Substitutions in a minibinder against thymidylate kinase

The target is a bacterial thymidylate kinase.

Target sequence: MSAKPAKTPRAPFITLEGGEGCGKSTQASMLGRRIRGLGLKVVLTREPGGASLGQTIRELLLGPGQEPVDPVTELLLFLADRSHHVRAKIEPALLRGEVVVCDRFADSSEVYQGLARGLGLERVRRLNQWVCGQCWPDLTLLLDLNPGLGLARAAQRQGELGQGPSPMEKEKLEFHERLREGFLAQAQAEPGRIKPVDAARPAEEVAEAIWAHVEPLLREWRRCGL

Starting minibinder sequence: GMSRYDRSLVALPIILRSTPHDPDEPADGLADSLGIDESEPFEEDEEEYQAMLAAFAAAGLDDYEEETYRRLYRFLATNKRRQ

Backbone model:
């Protein structure tokens, strides 16, 4: 008498993290096309605003004319977006056998709100675990980029080279250095899940470095689903 | 003007509706899940407490929602007081 077929494990949940201007949206799109090229279904999403209610939350956080919010309010709005995003979009897709590629997720809040806003990385982590439940990334690609290179790339697109930063740009550089240190510390704490890649390289080389981490995850998942 | 709690109180019902919970567990079970040390003193000044109560009334929170918010605020505000 044959055993009942095992349930197919949920599809891989992959996230991309990193500072501003490190190429996450470009790499998420390239990765999605490559996974889809294998005949797999992919959901490309992002935070905040990945699901329909999340657009309203994005407006409250980032909309024009918004007054600054205190760090607790900021975090609760991100957690609301994340909780809804997980339940309305991410978790159902994973259970349908669709790979999810998400541009920013829980790790961003731990660095931005936990470290930079001073709420504490571990405290934010516990709240993330509460709202996400079992829906947690299997693999996170950290697109690591020296923030000075990111600003130089933006200046090159605008046709300006070699100019020193304004006082506002200098403040942003120090802020981005703290975020980068926070992301790298997360990768050191969870080396099995969080994989740094050098985002200073050309986009195609970054995509290959990402693929080197993603392909084994997909191969193992497909093997278990047979 | 508007209470500083107004936008966080928009967020709370969304979190609670979207986050699975055991309906038989009281809201104080969240403190154990988050590792909140209830034995440490936590004080709100009277003005902050009254502002919070006014925001709860304006938002129409039920008892569960109010208690959940107080525990989350306590959890996060303890970190702020040590800075």
């Amino acid at each position: 008498m044959s055993a009942k077929p095992a349930k197919t494990p949920r599809a891989p949940f992959i996230t991309l993290e990193g500072g501003e201007g490190c190429g996450k949206s470009t790499q998420a799109s390239m990765l999605g096309r490559r996974i889809r090229g294998l005949g797999l279904k992919v959901v490309l999403t992002r935070e905040p605003g990945g699901a329909s209610l999340g657009q309203t939350i994005r407006e409250l956080l980032l909309g024009p004319g918004q007054e600054p919010v205190d760090p607790v309010t900021e975090l609760l709005l991100f957690l609301a977006d994340r909780s809804h995003h997980v339940r309305a979009k991410i978790e159902p897709a994973l259970l349908r056998g669709e790979v999810v590629v998400c541009d920013r997720f829980a790790d961003s809040s731990e660095v931005y709100q936990g470290l930079a806003r001073g709420l504490g990385l571990e405290r934010v982590r516990r709240l993330n675990q509460w709202v996400c439940g079992q829906c947690w990334p299997d693999l996170t690609l950290l697109l690591d980029l020296n923030p000075g290179l990111g600003l130089a790339r933006a200046a090159q697109r605008q046709g300006e080279l070699g100019q020193g930063p304004s006082p506002m740009e200098k403040e942003k550089l120090e802020f981005h250095e703290r975020l980068r240190e926070g992301f790298l510390a997360q990768a050191q704490a969870e080396p099995g899940r969080i994989k740094p890649v050098d985002a200073a390289r050309p986009a195609e080389e970054v995509a290959e470095a990402i693929w080197a981490h993603v392909e084994p995850l997909l191969r193992e998942w497909r093997r278990c689903g047979l | 003007g508007m209470s500083r709690y107004d936008r966080s109180l928009v967020a709370l019902p969304i979190i609670l509706r979207s986050t699975p919970h055991d309906p038989d567990e009281p809201a104080d079970g969240l403190a154990d899940s988050l590792g909140i040390d209830e034995s440490e003193p936590f004080e709100e000044d009277e003005e902050e407490y009254q502002a919070m109560l006014a925001a709860f009334a304006a938002a129409g929170l039920d008892d569960y929602e109010e208690e959940t918010y107080r525990r989350l605020y306590r959890f996060l505000a303890t970190n702020k007081r040590r800075q």

All structures and binding changes described here are computed predictions, not experimental observations.

Candidate 1. Against the starting design, Leu72Lys is predicted to make a poorer binder. Leu72, in the binder's fourth helix, rests against target Trp130, whereas the lysine variant cannot be placed on the target with confidence. A charged side chain is probably a poor replacement for leucine beside this large aromatic ring. The starting design is retained.

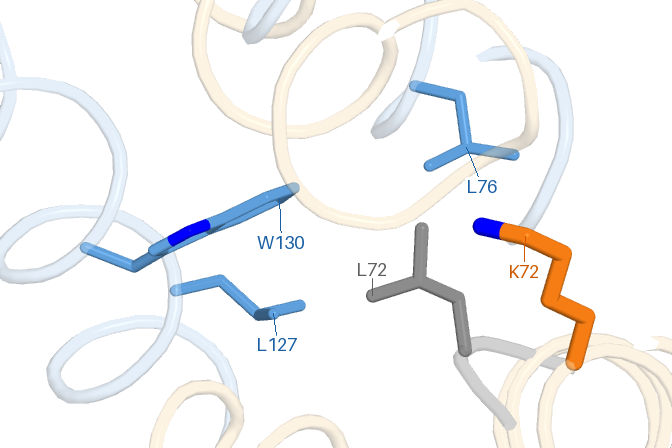
Leu72Lys is laid onto the earlier pose near target Leu76, Leu127 and Trp130, with the old side chain gray, the new one orange and target residues blue. These views use one predicted model apiece and draw its polar contacts as dashes; the text goes by what most predictions agree on, which may be fewer bonds.

Candidate 2. With Arg17Ile/Leu34Val/Gln83Tyr, predicted binding gets worse. Of the three original residues, only Leu34 in helix 2 makes steady contact, lying against target Arg126, Leu127 and Trp130 and hydrogen bonding to Arg126 through its backbone. The shorter valine may fail to fill this space, but the variant has no reliable bound structure and the three effects cannot be separated.

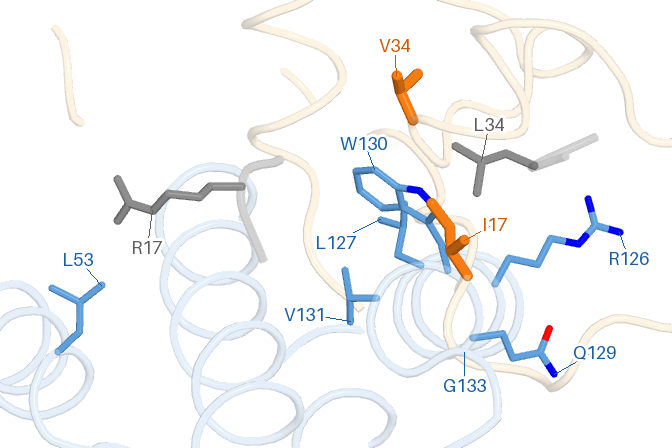
Leu34Val and Arg17Ile are overlaid on the earlier pose, with target Leu53, Arg126, Leu127 and Trp130.

Candidate 3. Adding Arg7His/Phe75Glu/Thr78Tyr should make binding weaker, according to the prediction. Binder Arg7 hydrogen bonds to the target backbone at Leu60 and Glu67, while Phe75 and Thr78 lie against target Arg123, with Phe75 also covering Leu127. The variant's placement is uncertain. Histidine plausibly lacks arginine's reach, and glutamate gives up a broad nonpolar surface.

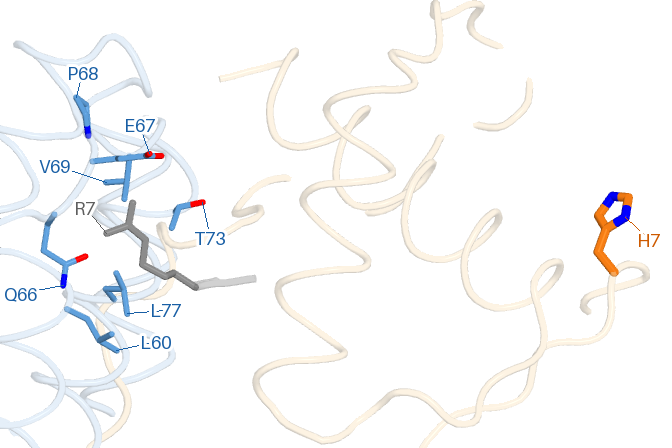
Arg7His is overlaid on the earlier pose near target Leu60, Gln66, Glu67 and Val69.

Candidate 4. The prediction for Arg4Asn is that it enhances binding. Arg4, in helix 1, only grazes target Asp70 and Thr73. Asparagine settles against target Val69, Asp70 and Thr73 and hydrogen bonds to Glu67 and the backbone of Pro68 and Asp70. Binder Ser8 also gains a hydrogen bond to target Thr73, although two bonds elsewhere are lost. A short amide seems to fit this target loop better than a long, charged side chain. The substitution is carried forward.

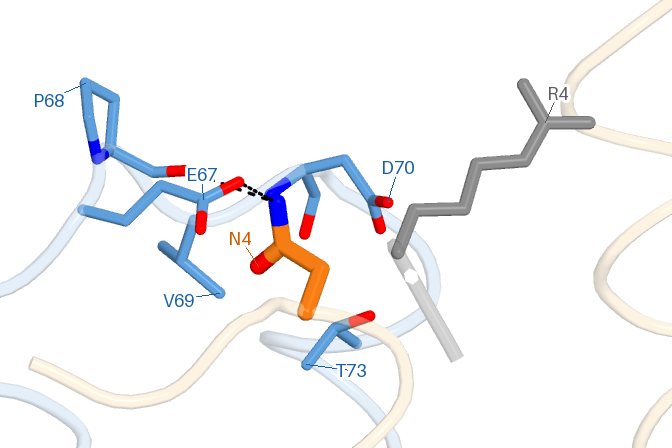
Arg4Asn is shown with target Glu67, Pro68, Val69, Asp70 and Thr73.

Candidate 5. Pro26Leu is a large predicted gain for binding. Pro26, in helix 2, has no steady partner, but leucine packs against target Trp130, and binder His21 and Glu25 join it around the ring. Binder Leu30 reaches target Leu127, while Asn4 gives up some contacts. Leucine supplies more nonpolar surface, and removing proline's backbone constraint may also let this segment settle differently. This candidate becomes the best design so far.

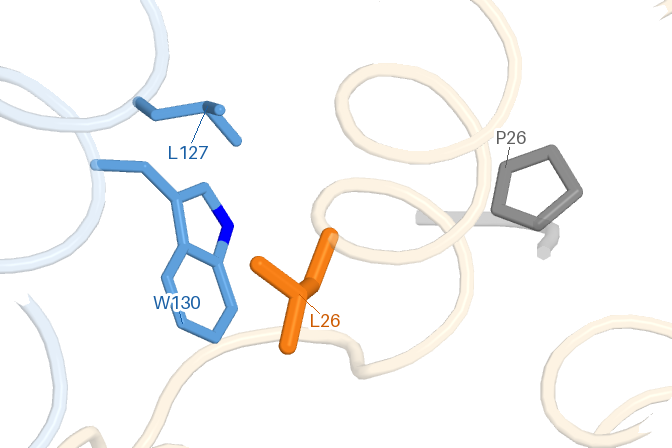
Pro26Leu is shown near target Leu127 and Trp130, with the old binder laid onto the new pose.

Candidate 6. For Arg7Tyr/His21Tyr/Leu76Ala, predicted affinity is far lower. In the parent design, Arg7 bonds to the target backbone at Leu60 and Glu67, His21 touches target Trp130, and the binder's Leu76 makes only slight contact. No dependable pose emerges for the variant. Losing arginine's hydrogen bonds is a plausible cause, as in candidate 3, but neither candidate changes Arg7 alone.

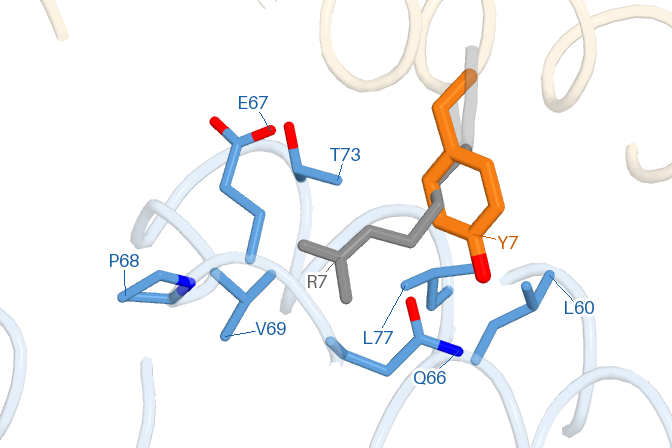
Arg7Tyr is overlaid on the earlier pose near target Leu60, Glu67, Thr73 and Leu77.

Candidate 7. Against the best design so far, Asn79Thr is predicted to give a poorer binder. Asn79, in helix 4, hydrogen bonds to target Asp70 and rests on Val72. Threonine keeps the packing but loses the bond, probably because its hydroxyl does not extend as far as the amide. New contacts between binder Asn4 and target Asp70 apparently do not compensate, and Asn79 stays.

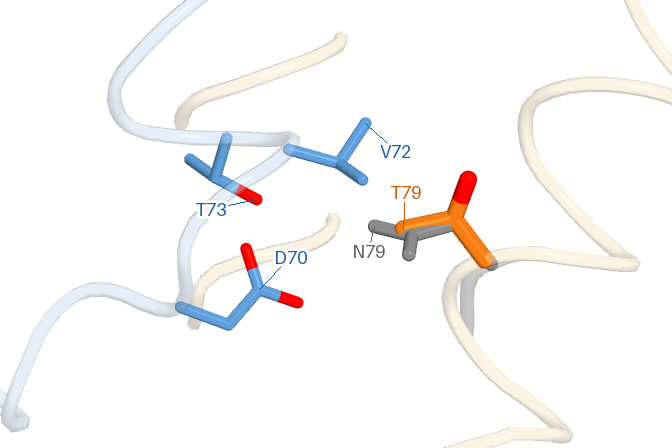
Asn79Thr is shown with target Asp70, Val72 and Thr73.

Candidate 8. With Ser3His/Asn4Val/Phe75Tyr, modelled binding gets much worse. Binder Ser3 is marginal, but Asn4 hydrogen bonds to target Glu67, Pro68 and Asp70, and Phe75 now lies on target Val72 and Leu76. None of the replacements holds a steady contact. Valine has no polar side-chain group to stand in for the amide, which may explain much of the loss, although the other substitutions could contribute.

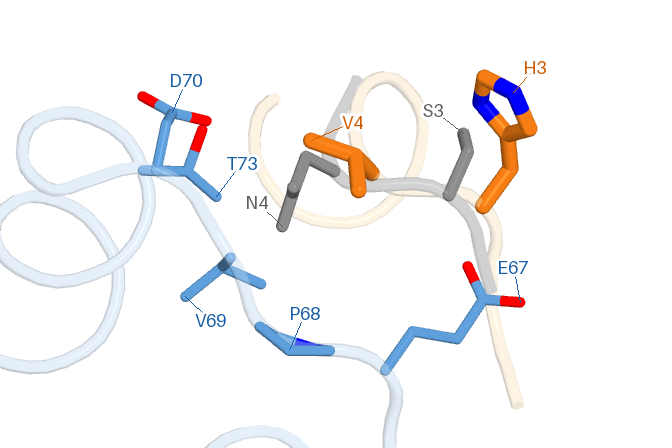
Asn4Val and Ser3His are shown beside target Glu67, Pro68, Val69, Asp70 and Thr73.

Candidate 9. Adding Gly29Val is expected to make little difference to binding. Gly29, in helix 2, scarcely reaches target Leu127, whereas valine packs against both Arg126 and Leu127. Meanwhile, binder Glu25 loses its packing on target Trp130, so the changes may offset each other. The substitution is not kept.

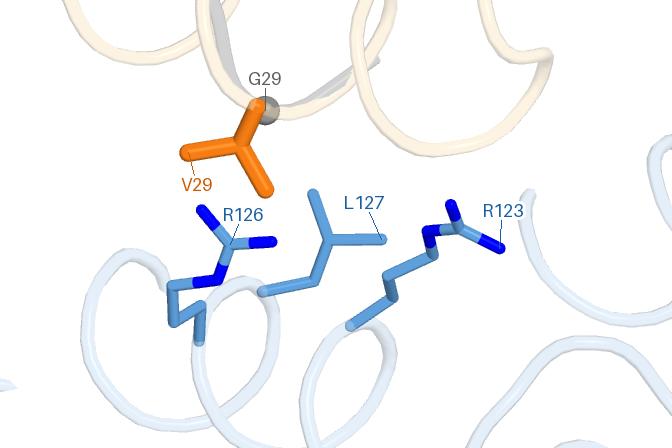
Gly29Val is shown with target Arg123, Arg126 and Leu127.

Candidate 10. The prediction for Gln83Phe is that it does essentially nothing to binding. The binder's last residue lies against target Asp70 in either form, and binder Arg7 picks up contact with target Thr73. An aromatic ring presumably has little to gain beside a carboxylate. Gln83 remains.

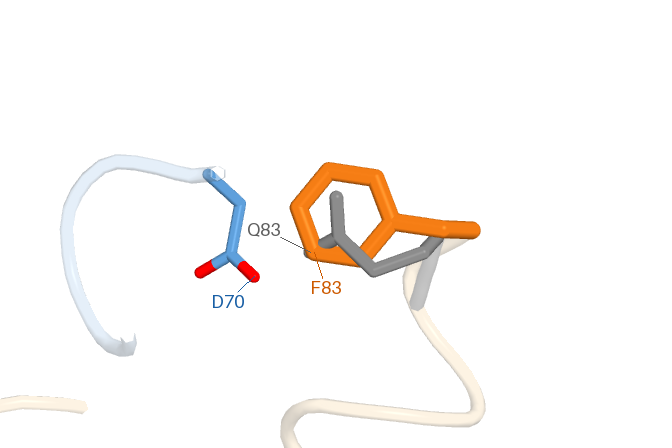
Gln83Phe is shown beside target Asp70.

Candidate 11. Gly1Ser/Gly29Leu/Ser33Leu is a computed gain for binding. Position 1 stays peripheral, but two small residues in helix 2 that hardly met the target become substantial contacts. Leu29 covers target Arg126, Leu127 and Trp130, and Leu33 covers target Leu75, Arg123 and Leu127, while binder Leu30 loses its packing on Leu127. The leucines probably suit this patch of nonpolar side chains and arginine stems, although neither is tested alone. All three substitutions are carried forward.

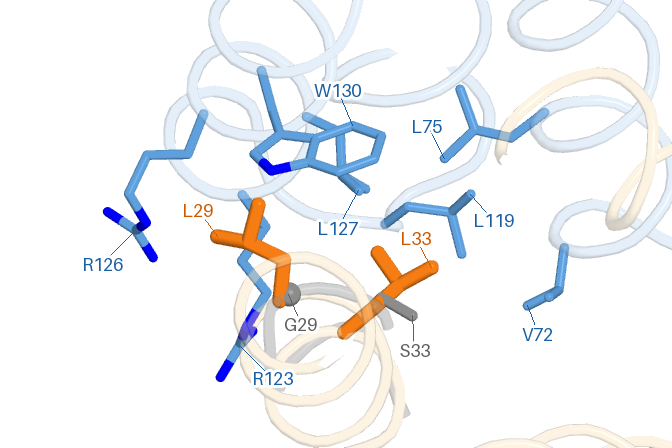
Ser33Leu and Gly29Leu are shown with target Leu75, Arg123, Arg126, Leu127 and Trp130.

Candidate 12. For Gln83Lys, predicted affinity is steady. Lysine preserves glutamine's packing on target Asp70 and adds salt bridges to Glu67 and Asp70. At a chain end, such pairs may barely repay the cost of shedding water and ordering a flexible side chain. The substitution is not adopted.

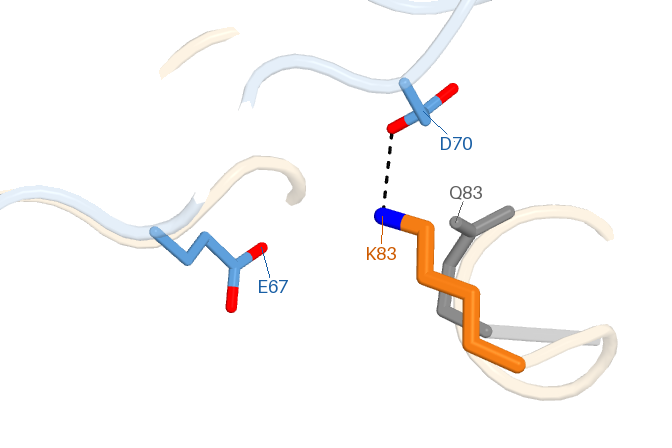
Gln83Lys is shown with target Glu67 and Asp70.

Candidate 13. Against the best design so far, Thr19Ser/His21Gly/Asp32Glu is predicted to leave binding about unchanged. Serine keeps threonine's contact with target Trp130 but not Val131, and glycine loses histidine's hydrogen bond to the Trp130 backbone. Glutamate retains the salt bridge to target Arg126 but not to Arg123. New contacts from binder Ile15 and Asp22 to target Trp130 may compensate. The set is not kept.

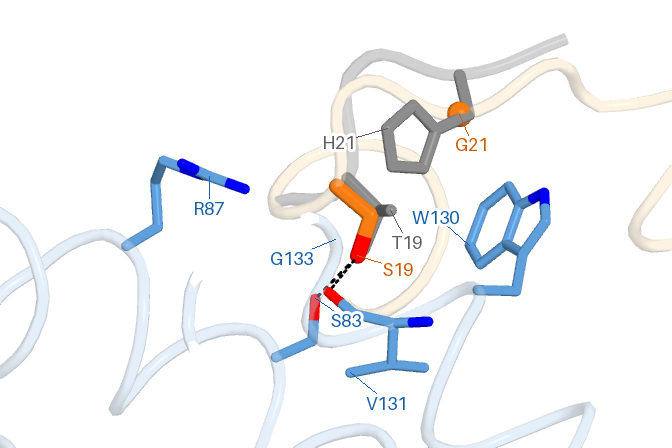
Thr19Ser and His21Gly are shown with target Ser83, Arg87, Trp130 and Val131.

Candidate 14. With Asp22Leu/Leu26His/Leu30Val, predicted binding gets far worse. Binder positions 22 and 30 lose what little contact they had. His26 still packs against target Trp130 and even hydrogen bonds to it, but binder His21 and Glu25 lose their bonds to that residue. A polar ring may serve less well than leucine here, or the other substitutions may disturb the binder's local structure. The contacts do not distinguish these explanations.

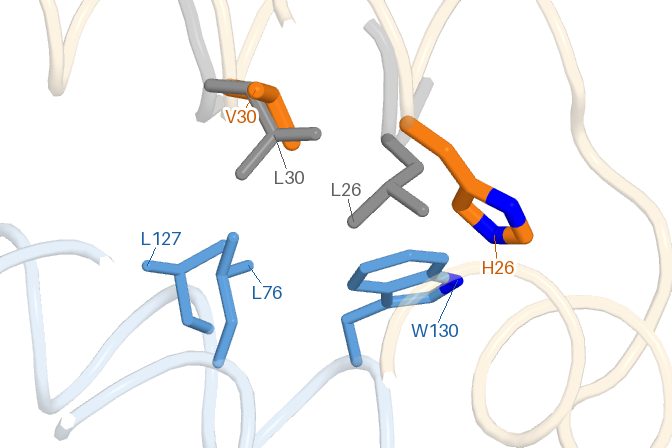
Leu26His and Leu30Val are shown with target Leu76, Leu127 and Trp130.

Candidate 15. Adding Thr19Ser/Leu34Val/Asp62Gly is expected to leave binding much the same. Ser19 again lacks the contact with target Val131, and binder position 62 has no steady partner in either form. Leu34 by now only brushes target Val72, against which valine packs. Its surroundings differ from those in candidate 2, which may be why a set containing Leu34Val is tolerated here. None of the three is retained.

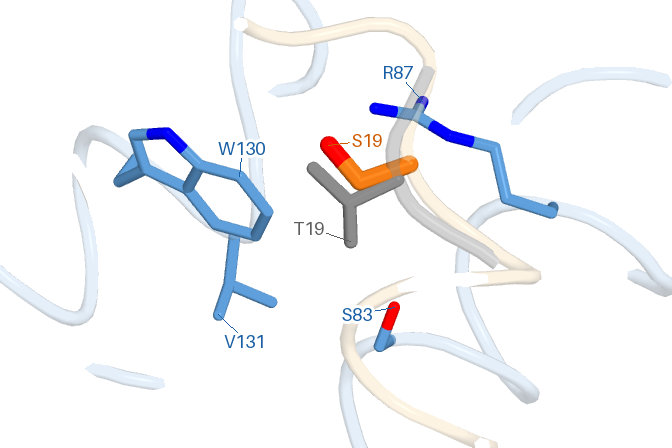
Thr19Ser is shown with target Ser83, Arg87, Trp130 and Val131.

Candidate 16. The prediction for Phe75Ile is that it has no clear effect on binding. Isoleucine loses the ring's contacts with target Val72 and Leu76, while binder Leu30 gains packing on target Leu76 and Leu127, and Leu33 on target Leu119. Helix 2 may thus make up for what helix 4 gives up. Phe75 stays, although its ring appears dispensable in this design.

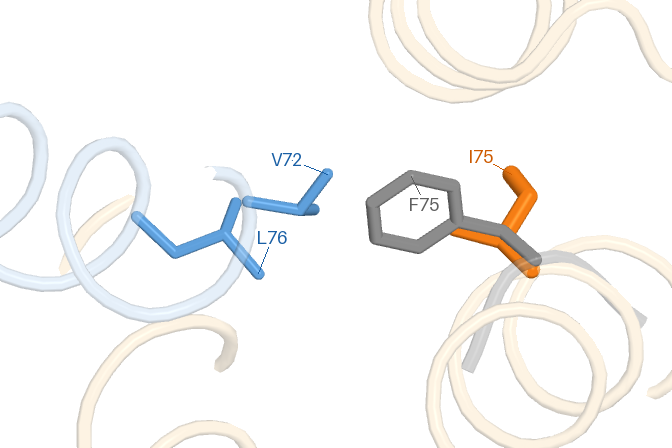
Phe75Ile is shown with target Val72 and Leu76.

Candidate 17. Val10Arg/His21Gly/Asp32Glu is roughly neutral for modelled binding. Val10, in helix 1, rests on target Leu60, whereas arginine only skims Thr56 and Leu60. Gly21 again loosens contact with target Trp130, and Glu32 again lacks the salt bridge to target Arg123. The contacts do not explain why these losses cost so little. The best design so far stands.

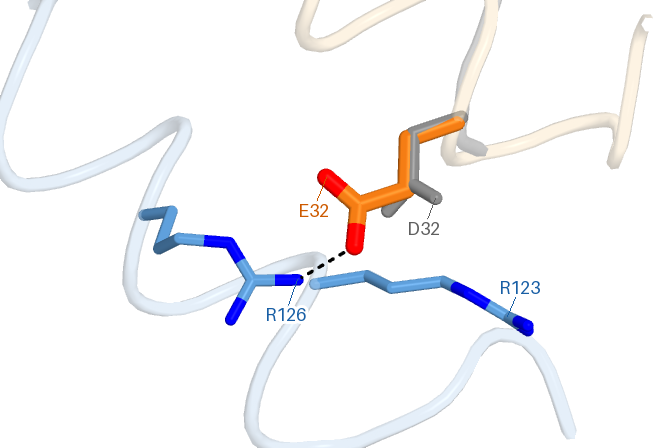
Asp32Glu is shown with target Arg123 and Arg126.

Candidate 18. For Ser1Ala, computed affinity holds steady. Serine at the binder's amino terminus lightly touches target Gly65, Gln66 and Glu67, and alanine only Gly65. Neither seems engaged enough to matter, and Ser1 is retained.

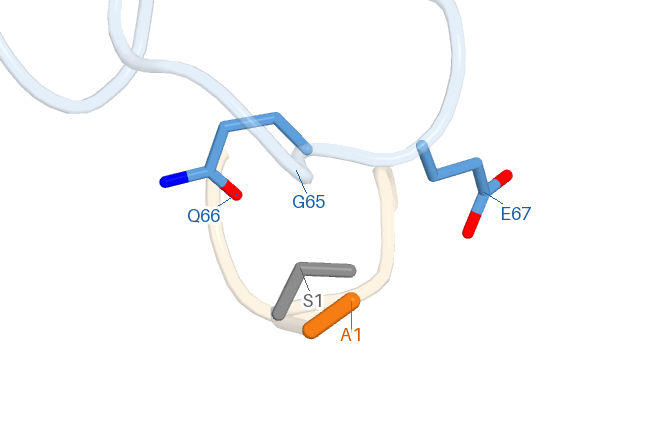
Ser1Ala is shown with target Gly65, Gln66 and Glu67.

The best design overall is candidate 11, which carries Gly1Ser/Arg4Asn/Pro26Leu/Gly29Leu/Ser33Leu. It is predicted to bind far better than the starting design, and its interface is modelled with confidence.

Final sequence: SMSNYDRSLVALPIILRSTPHDPDELADLLADLLGIDESEPFEEDEEEYQAMLAAFAAAGLDDYEEETYRRLYRFLATNKRRQ

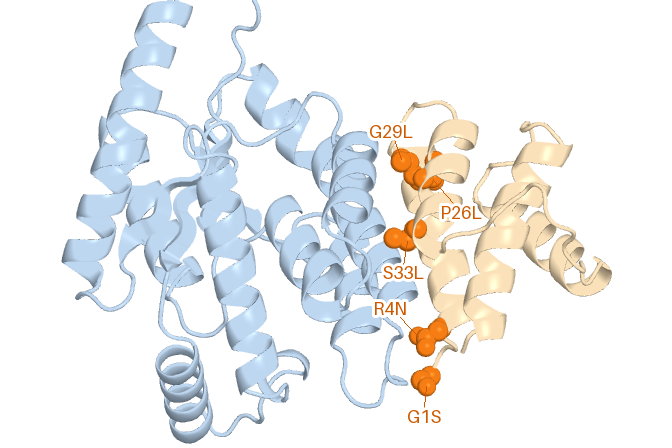
The final complex is shown with the target pale blue, the binder pale orange and the side chains that differ from the start as orange spheres.

The predictions favor a binder that covers the target's nonpolar patch around Leu127 and Trp130. Leucine at binder position 26 has the clearest support, and leucines at 29 and 33 extend the coverage. Along helix 1, binder Ala11, Ile14 and Ile15 meet the nonpolar surface around target Leu76 and Ala80, although no candidate varies them. The target loop from Glu67 to Asp70 favors hydrogen-bonding groups of suitable reach: asparagine at binder positions 4 and 79, and probably arginine at 7.

The predictions argue against proline at binder position 26, arginine at 4, threonine at 79 and, at least in the starting design, lysine at 72. Combinations that replace Asn4, Arg7 or Leu26 also fare poorly. Binder positions 1, 10, 19, 21, 32 and 83 tolerate the replacements seen in the neutral candidates, and extra salt bridges from the binder's tail bring no clear predicted benefit.